# Fitting an antibody to a polar surface of a MoaD/ThiS family protein

A surface rich in charged and polar side chains is already well served by water. A binder that covers it must replace the hydrogen bonds it displaces, while also fitting the nonpolar patches in between. That was the problem posed by a site made of helices, strands and loops on a bacterial MoaD/ThiS family protein, and the binder was an antibody Fv. Every structure and binding outcome described here was computed, not measured.

Target sequence: METADKNARGCQTAIQVLYFGLVRNAVKEAEETVMLPAGATVRDLLDILCQKHGEPLSDALFTVEGTLTASAMILLDGTNIYYAKGLDTEIDNQKSLHVLLTTTAMAGG

Starting Fv: VH: QVQLVQSGAEVKKPGSSVKVSCKASGYTSTDYGIHWVRQAPGQGLEWMGIIFVSVEITYYNQRFKGRVTITADESTSTAYMELSSLRSEDTAVYYCARSDFASQILDYWGQGTLVTVSS VL: DIVMTQTPLSLSVTPGQPASISCRSSQSLTISEDNRYLHWYLQKPGQSPQLLIYKASNRASGVPDRFSGSGSGTDFTLKISRVEAEDVGVYYCMQTLDGTRTFGQGTKLEIK

Structure prediction before any mutation:
Amino acid sequence: METADKNARGCQTAIQVLYFGLVRNAVKEAEETVMLPAGATVRDLLDILCQKHGEPLSDALFTVEGTLTASAMILLDGTNIYYAKGLDTEIDNQKSLHVLLTTTAMAGG
Amino acid sequence: QVQLVQSGAEVKKPGSSVKVSCKASGYTSTDYGIHWVRQAPGQGLEWMGIIFVSVEITYYNQRFKGRVTITADESTSTAYMELSSLRSEDTAVYYCARSDFASQILDYWGQGTLVTVSS
Amino acid sequence: DIVMTQTPLSLSVTPGQPASISCRSSQSLTISEDNRYLHWYLQKPGQSPQLLIYKASNRASGVPDRFSGSGSGTDFTLKISRVEAEDVGVYYCMQTLDGTRTFGQGTKLEIK
């Protein structure tokens, strides 16, 4: 995959994505920056990431119904999106997204 | 039901460009990816790129290096693929196909559009 | 890039007989037993490709149970237990392990 292009949405903003725990087995790097148009949601960002990294990331984060798996934890500027609008949470001025996967050994316990 | 309907066959000269359309219907939203895949005569399938229609973000196969432009019109549920600087090697059937949010698999395909490049 | 290699490239089968098609990848497509990122498509003459098997062994909706998929790692197999006239076409394997979609070169199945 070469690059993502912004086609029509006006200004783009950068968000840094950081991967922690077992989710790193499904991605090629521990962090990356994604350019998003205004109005993009967490769902849109996760879709972009899954396309970039392939189906293993999709399977780790989403059920077949398109909802987050119970093991996926997504923090937007440190706030769990569960306490916002979930996947429909809009990304405006936030700087970071943390992606954690707690399906096995990461549970620390 | 999900349906992808493509524009009709085209005959083009080398050096020109072609724009193929793909209209999606049977969806309740625009939250999907539309892929483009081509197939030269007697050859296999070659993935060209994807657009996420709701945000109009694209990824391209590096092999097409700036010759392909994929766009969408969300209001008409239509995706477009434009290939420029056409060569005879670009003669192929061009397919659009869908993947949904939970899958990277191409599960619905358009009928294909034959593009013939000849002088 | 992940290279997908199919064998044979052409297969001629008597109706009612089994058929087997192999697909090899240049790197493992298996993350776990349940996560094998290899899929099979059938392109019937004059038609668009259609999904046949996903994640190595799962039949897509409407696909007869005479079709089965197996394999892991870098080696995968599509089997047809009893070939019928409607099975004629070109079979492609495809991987979704990374952010690209790479197809095998195809296996043409014919009735003799």

Binder residues carry the prefix H: for the heavy chain or L: for the light chain, and unprefixed residues belong to the target. Numbering is sequential along each chain. Each variant was built on, and compared with, the best design so far, called the baseline. The first baseline was the starting Fv, which could not be placed reliably on the target.

## 1. L:R101H

As I read the prediction, L:R101H was a loss for binding. In CDR-L3, a long, positively charged arginine gave way to a shorter, mostly neutral imidazole. Neither design had a dependable position on the target, so no contact could explain the loss. The arginine stayed.

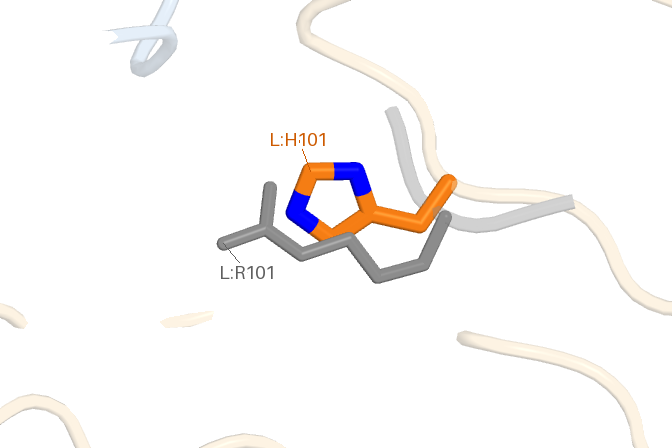
L:R101H, with the old binder laid onto the new pose and no target residue near enough to draw; close-ups show the old side chain in gray, the new in orange and target residues in blue. Throughout, dashed lines are the polar contacts of just the one model drawn; the text follows the consensus of the predictions, so the two can differ.

## 2. L:R101Q

When L:R101Q was introduced, the predicted complex was weaker. Glutamine can donate hydrogen bonds but lacks arginine's charge and reach. Since histidine also fell short, one of those properties may have mattered, although the binding geometry remained unresolved. The edit was dropped.

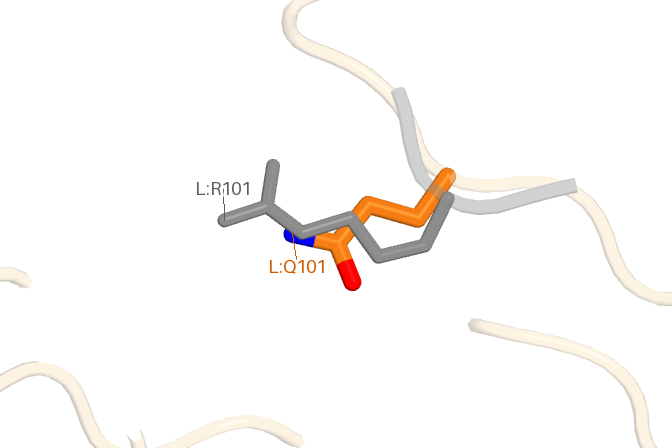
L:R101Q, with the old binder laid onto the new pose and no target residue within drawing range.

## 3. L:Y37M

In the L:Y37M variant, the modelled interaction with the target was weakened. This CDR-L1 edit traded an aromatic ring and its hydroxyl for a flexible, nonpolar chain. The placement was too uncertain to say which feature was missed, and the baseline stood.

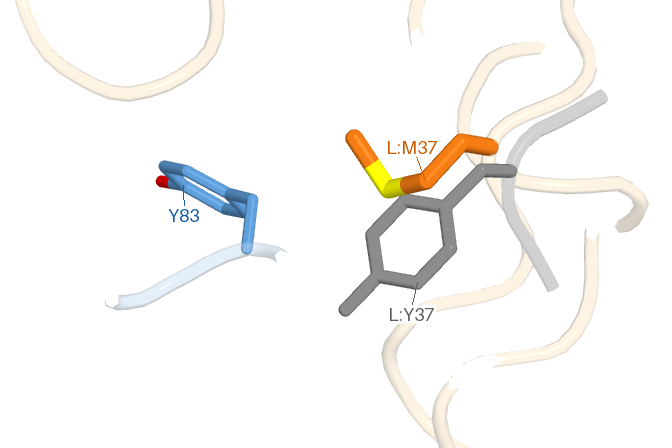
L:Y37M near target Y83, with the old binder overlaid on the new pose.

## 4. L:Y37Q

The L:Y37Q variant was predicted to bind less strongly than the baseline. A polar replacement had now failed alongside a nonpolar one, hinting that tyrosine's ring was useful, though there were no trustworthy contacts to confirm it. Tyrosine was retained.

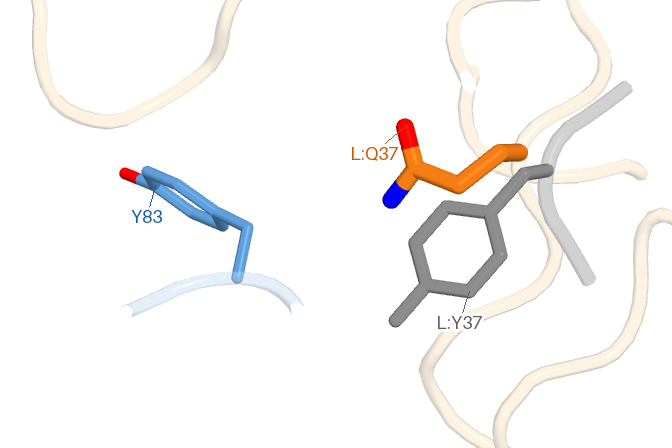
L:Y37Q near target Y83, with the old binder overlaid on the new pose.

## 5. L:G99S

To my eye, L:G99S was a loss for predicted binding. Glycine allows backbone angles that other residues disfavor, so serine may have constrained CDR-L3. With the complex still ill defined, that was only a conjecture. The starting Fv remained the baseline.

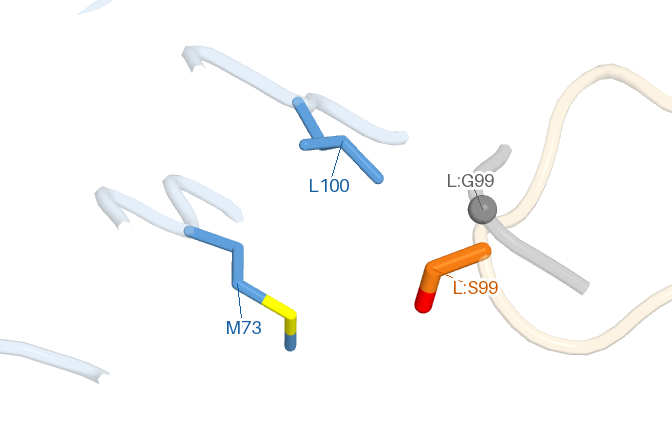
L:G99S near target M73 and L100, with the old binder overlaid on the new pose.

## 6. H:S103R

When H:S103R was introduced, the computed complex was far tighter. With serine at this CDR-H3 position there had been no reliable interface to inspect, whereas with arginine a defined one appeared. H:R103 formed salt bridges with target E55 and D59, lay against S58, and hydrogen-bonded to the backbone of F62 and T63. Its own backbone bonded to Q51.

Arginine carries a positive charge and several hydrogen-bond donors at the end of a long arm. That suits a spot where carboxylates and backbone carbonyls gather, and it probably anchored the loop. This variant became the baseline.

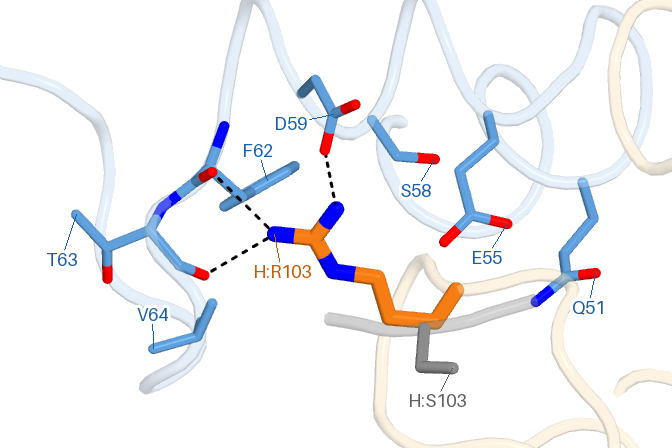
H:S103R among target Q51, E55, S58, D59, F62, T63 and V64.

## 7. L:R101S

In the L:R101S variant, the predicted interaction was greatly weakened. In the baseline, L:R101 hydrogen-bonded to both the backbone and the side chain of target Q51. With serine, the whole Fv lost its well-defined placement, even though H:R103 was present. Serine was presumably too short to take over those bonds, which fitted the earlier losses with histidine and glutamine, both also shorter than arginine. The edit was discarded.

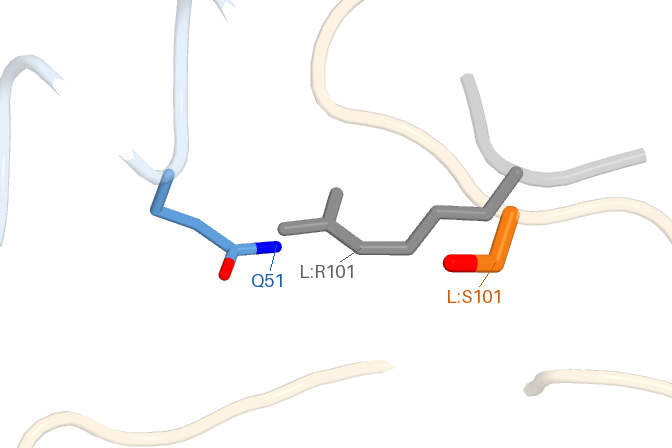
L:R101S beside target Q51.

## 8. H:I57V

The H:I57V variant was expected to bind about as strongly as the baseline. In CDR-H2, isoleucine only grazed target M35, L36 and I48. Valine, one carbon smaller, rested against I48, and elsewhere L:G99 gained a backbone-to-backbone hydrogen bond with target H53. These adjustments brought no clear advantage, so isoleucine stayed.

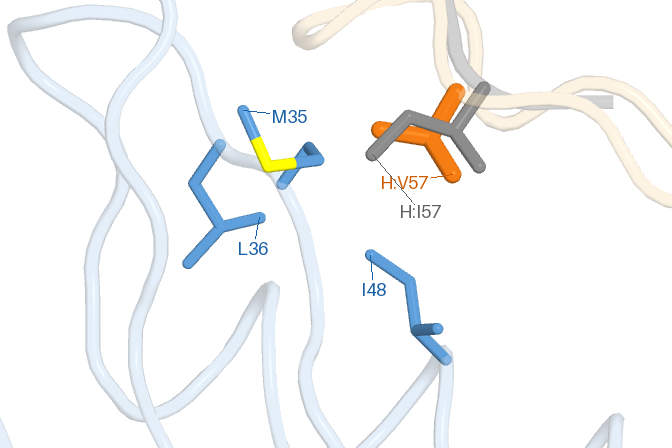
H:I57V with target M35, L36 and I48.

## 9. H:F101I

I read H:F101I as a large loss for modelled binding. The CDR-H3 phenylalanine had lain against target R43, D47 and F62. Isoleucine kept D47 and F62 and added a backbone hydrogen bond to S58, but lost R43.

Its neighbors changed partners too. H:S99 lost its hydrogen bond to target Q51, and H:A102 lost its backbone bond to D47 and its contact with C50. New packing of H:A102 against V64, and of H:Q104 against C50 and E55, did not compensate. Isoleucine branches right beside the backbone, which may have disturbed the seating of the loop. Phenylalanine was kept.

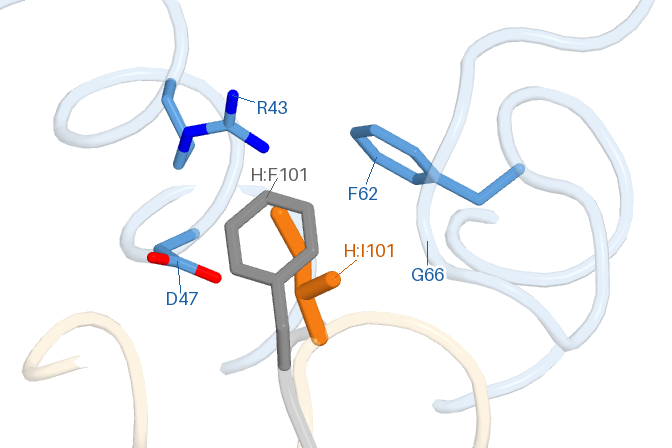
H:F101I with target R43, D47, F62 and G66.

## 10. H:G33N

With H:G33N in place, the predicted complex was tighter. Glycine in CDR-H1 had only brushed target D47, whereas asparagine hydrogen-bonded to it. An amide is a good donor for a carboxylate, and the likely benefit was a polar partner for an acid that the binder already partly covered. The new baseline carried both H:S103R and H:G33N.

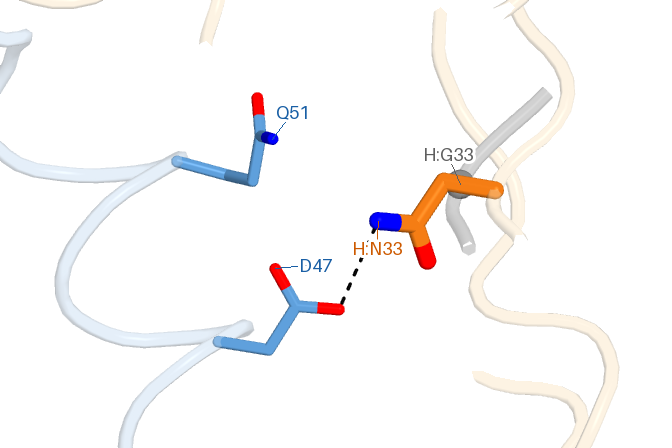
H:G33N with target D47 and Q51.

## 11. H:E56H

In the H:E56H variant, the computed interaction was essentially preserved. The CDR-H2 glutamate had touched target N7, and histidine touched D5 instead, while the backbone hydrogen bond from H:S54 to R9 disappeared. This contact near the target's N-terminus apparently did not require a negative charge. The edit was not carried forward.

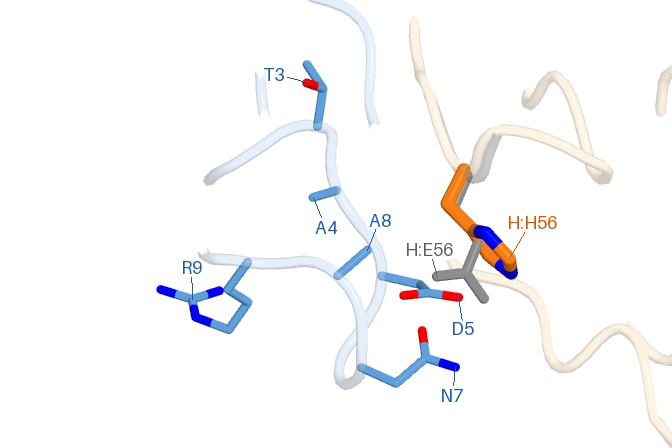
H:E56H with target T3, A4, D5, N7, A8 and R9.

## 12. H:R103S

The H:R103S variant, which restored the original serine, was predicted to bind far less strongly than the baseline. Only the backbone hydrogen bond to target Q51 survived at this position. Gone were the salt bridge to D59, the packing against E55 and S58, and the bonds to the backbone of F62 and T63. Evidently H:N33 could not make up for the arginine side chain, which was retained.

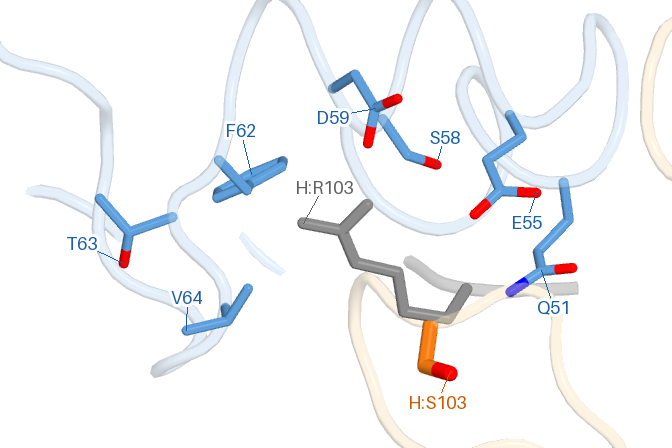
H:R103S among target Q51, E55, S58, D59, F62, T63 and V64.

## 13. L:L97F

As I see it, L:L97F was a non-event for predicted binding. Leucine and phenylalanine in CDR-L3 both leaned on target P56, and elsewhere H:S54 lost its backbone bond to R9. A proline offers only a small nonpolar face, which leucine perhaps already covered adequately. Leucine stayed.

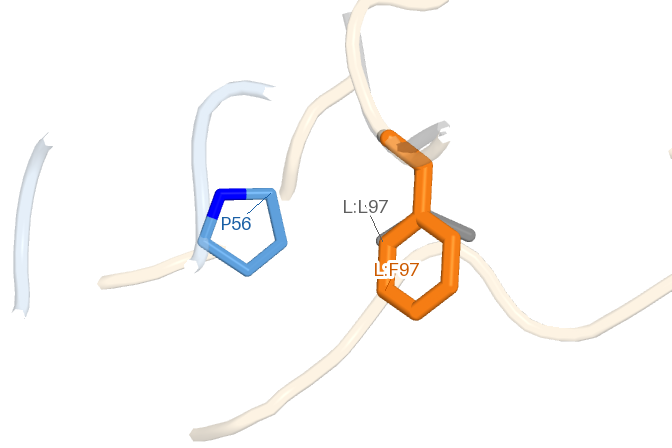
L:L97F beside target P56.

## 14. H:F101K

When H:F101K was introduced, the modelled complex was about as tight as before. Lysine kept the contact with target D47, gave up R43 and F62, and formed a salt bridge with D44. The hydrogen bonds from H:S54 to R9 and from H:S99 to Q51 were lost.

The new ion pair plausibly offset those losses. An aromatic ring was therefore not essential here, and lysine, like phenylalanine, lacks isoleucine's branch beside the backbone. The baseline was unchanged.

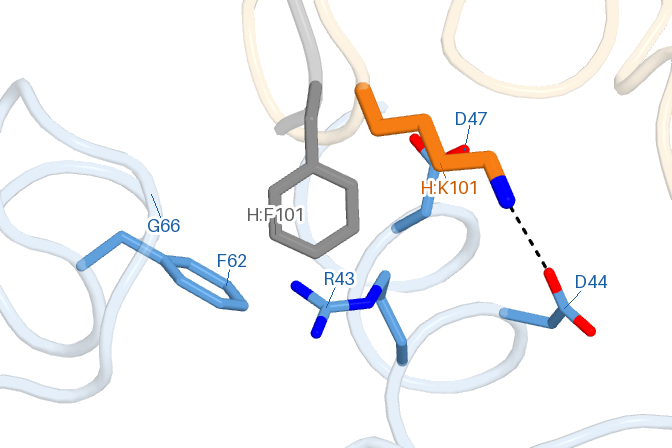
H:F101K with target R43, D44, D47, F62 and G66.

## 15. L:N35F

In the L:N35F variant, the predicted interaction held roughly steady. Asparagine in CDR-L1 scarcely reached target D59, while phenylalanine settled against it. A nonpolar ring offers a carboxylate little, which may be why the closer contact earned nothing. The edit was set aside.

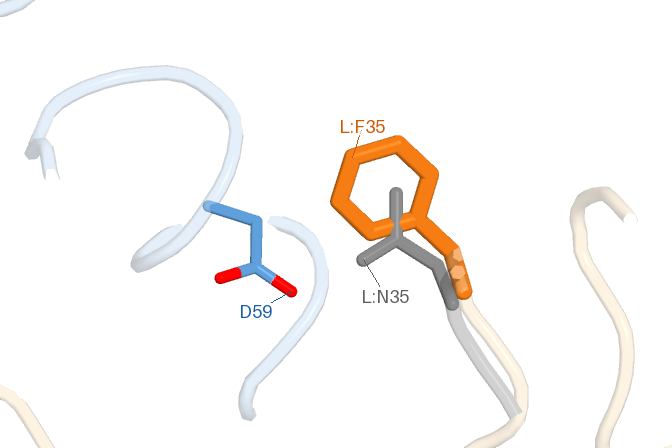
L:N35F beside target D59.

## The resulting design

The best design overall was variant 10, carrying H:S103R and H:G33N. It had a confidently modelled interface and was predicted to bind far better than the starting Fv.

Final Fv: VH: QVQLVQSGAEVKKPGSSVKVSCKASGYTSTDYNIHWVRQAPGQGLEWMGIIFVSVEITYYNQRFKGRVTITADESTSTAYMELSSLRSEDTAVYYCARSDFARQILDYWGQGTLVTVSS VL: DIVMTQTPLSLSVTPGQPASISCRSSQSLTISEDNRYLHWYLQKPGQSPQLLIYKASNRASGVPDRFSGSGSGTDFTLKISRVEAEDVGVYYCMQTLDGTRTFGQGTKLEIK

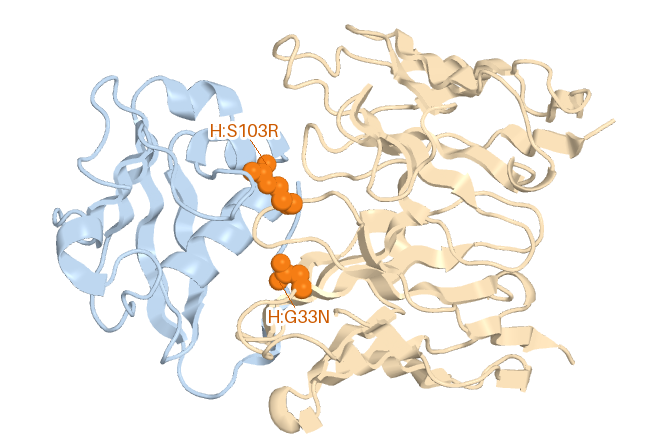
The whole final complex, with the target in pale blue, the binder in pale orange, and the side chains introduced by H:G33N and H:S103R as orange spheres.

## What this target wanted from a binder

Above all, the predictions favored arginine at H:103, facing target E55, D59 and the backbone of F62 and T63, and arginine at L:101, holding Q51. They also favored asparagine at H:33 as a hydrogen-bond partner for D47. Tyrosine was preferred at L:37, where in the final complex it lay against E55 and P56 and hydrogen-bonded to D59, although its replacements were tried only before a defined interface emerged. At H:101, either phenylalanine's packing or lysine's salt bridge to D44 served.

The predictions argued against shortening either arginine, placing β-branched isoleucine at H:101 and, for less clear reasons, putting serine at L:99. The edits tried at H:56, H:57, L:35 and L:97 made little difference. The predicted gains came from giving the target's acids and exposed backbone suitable polar partners, while extra aromatic bulk brought none.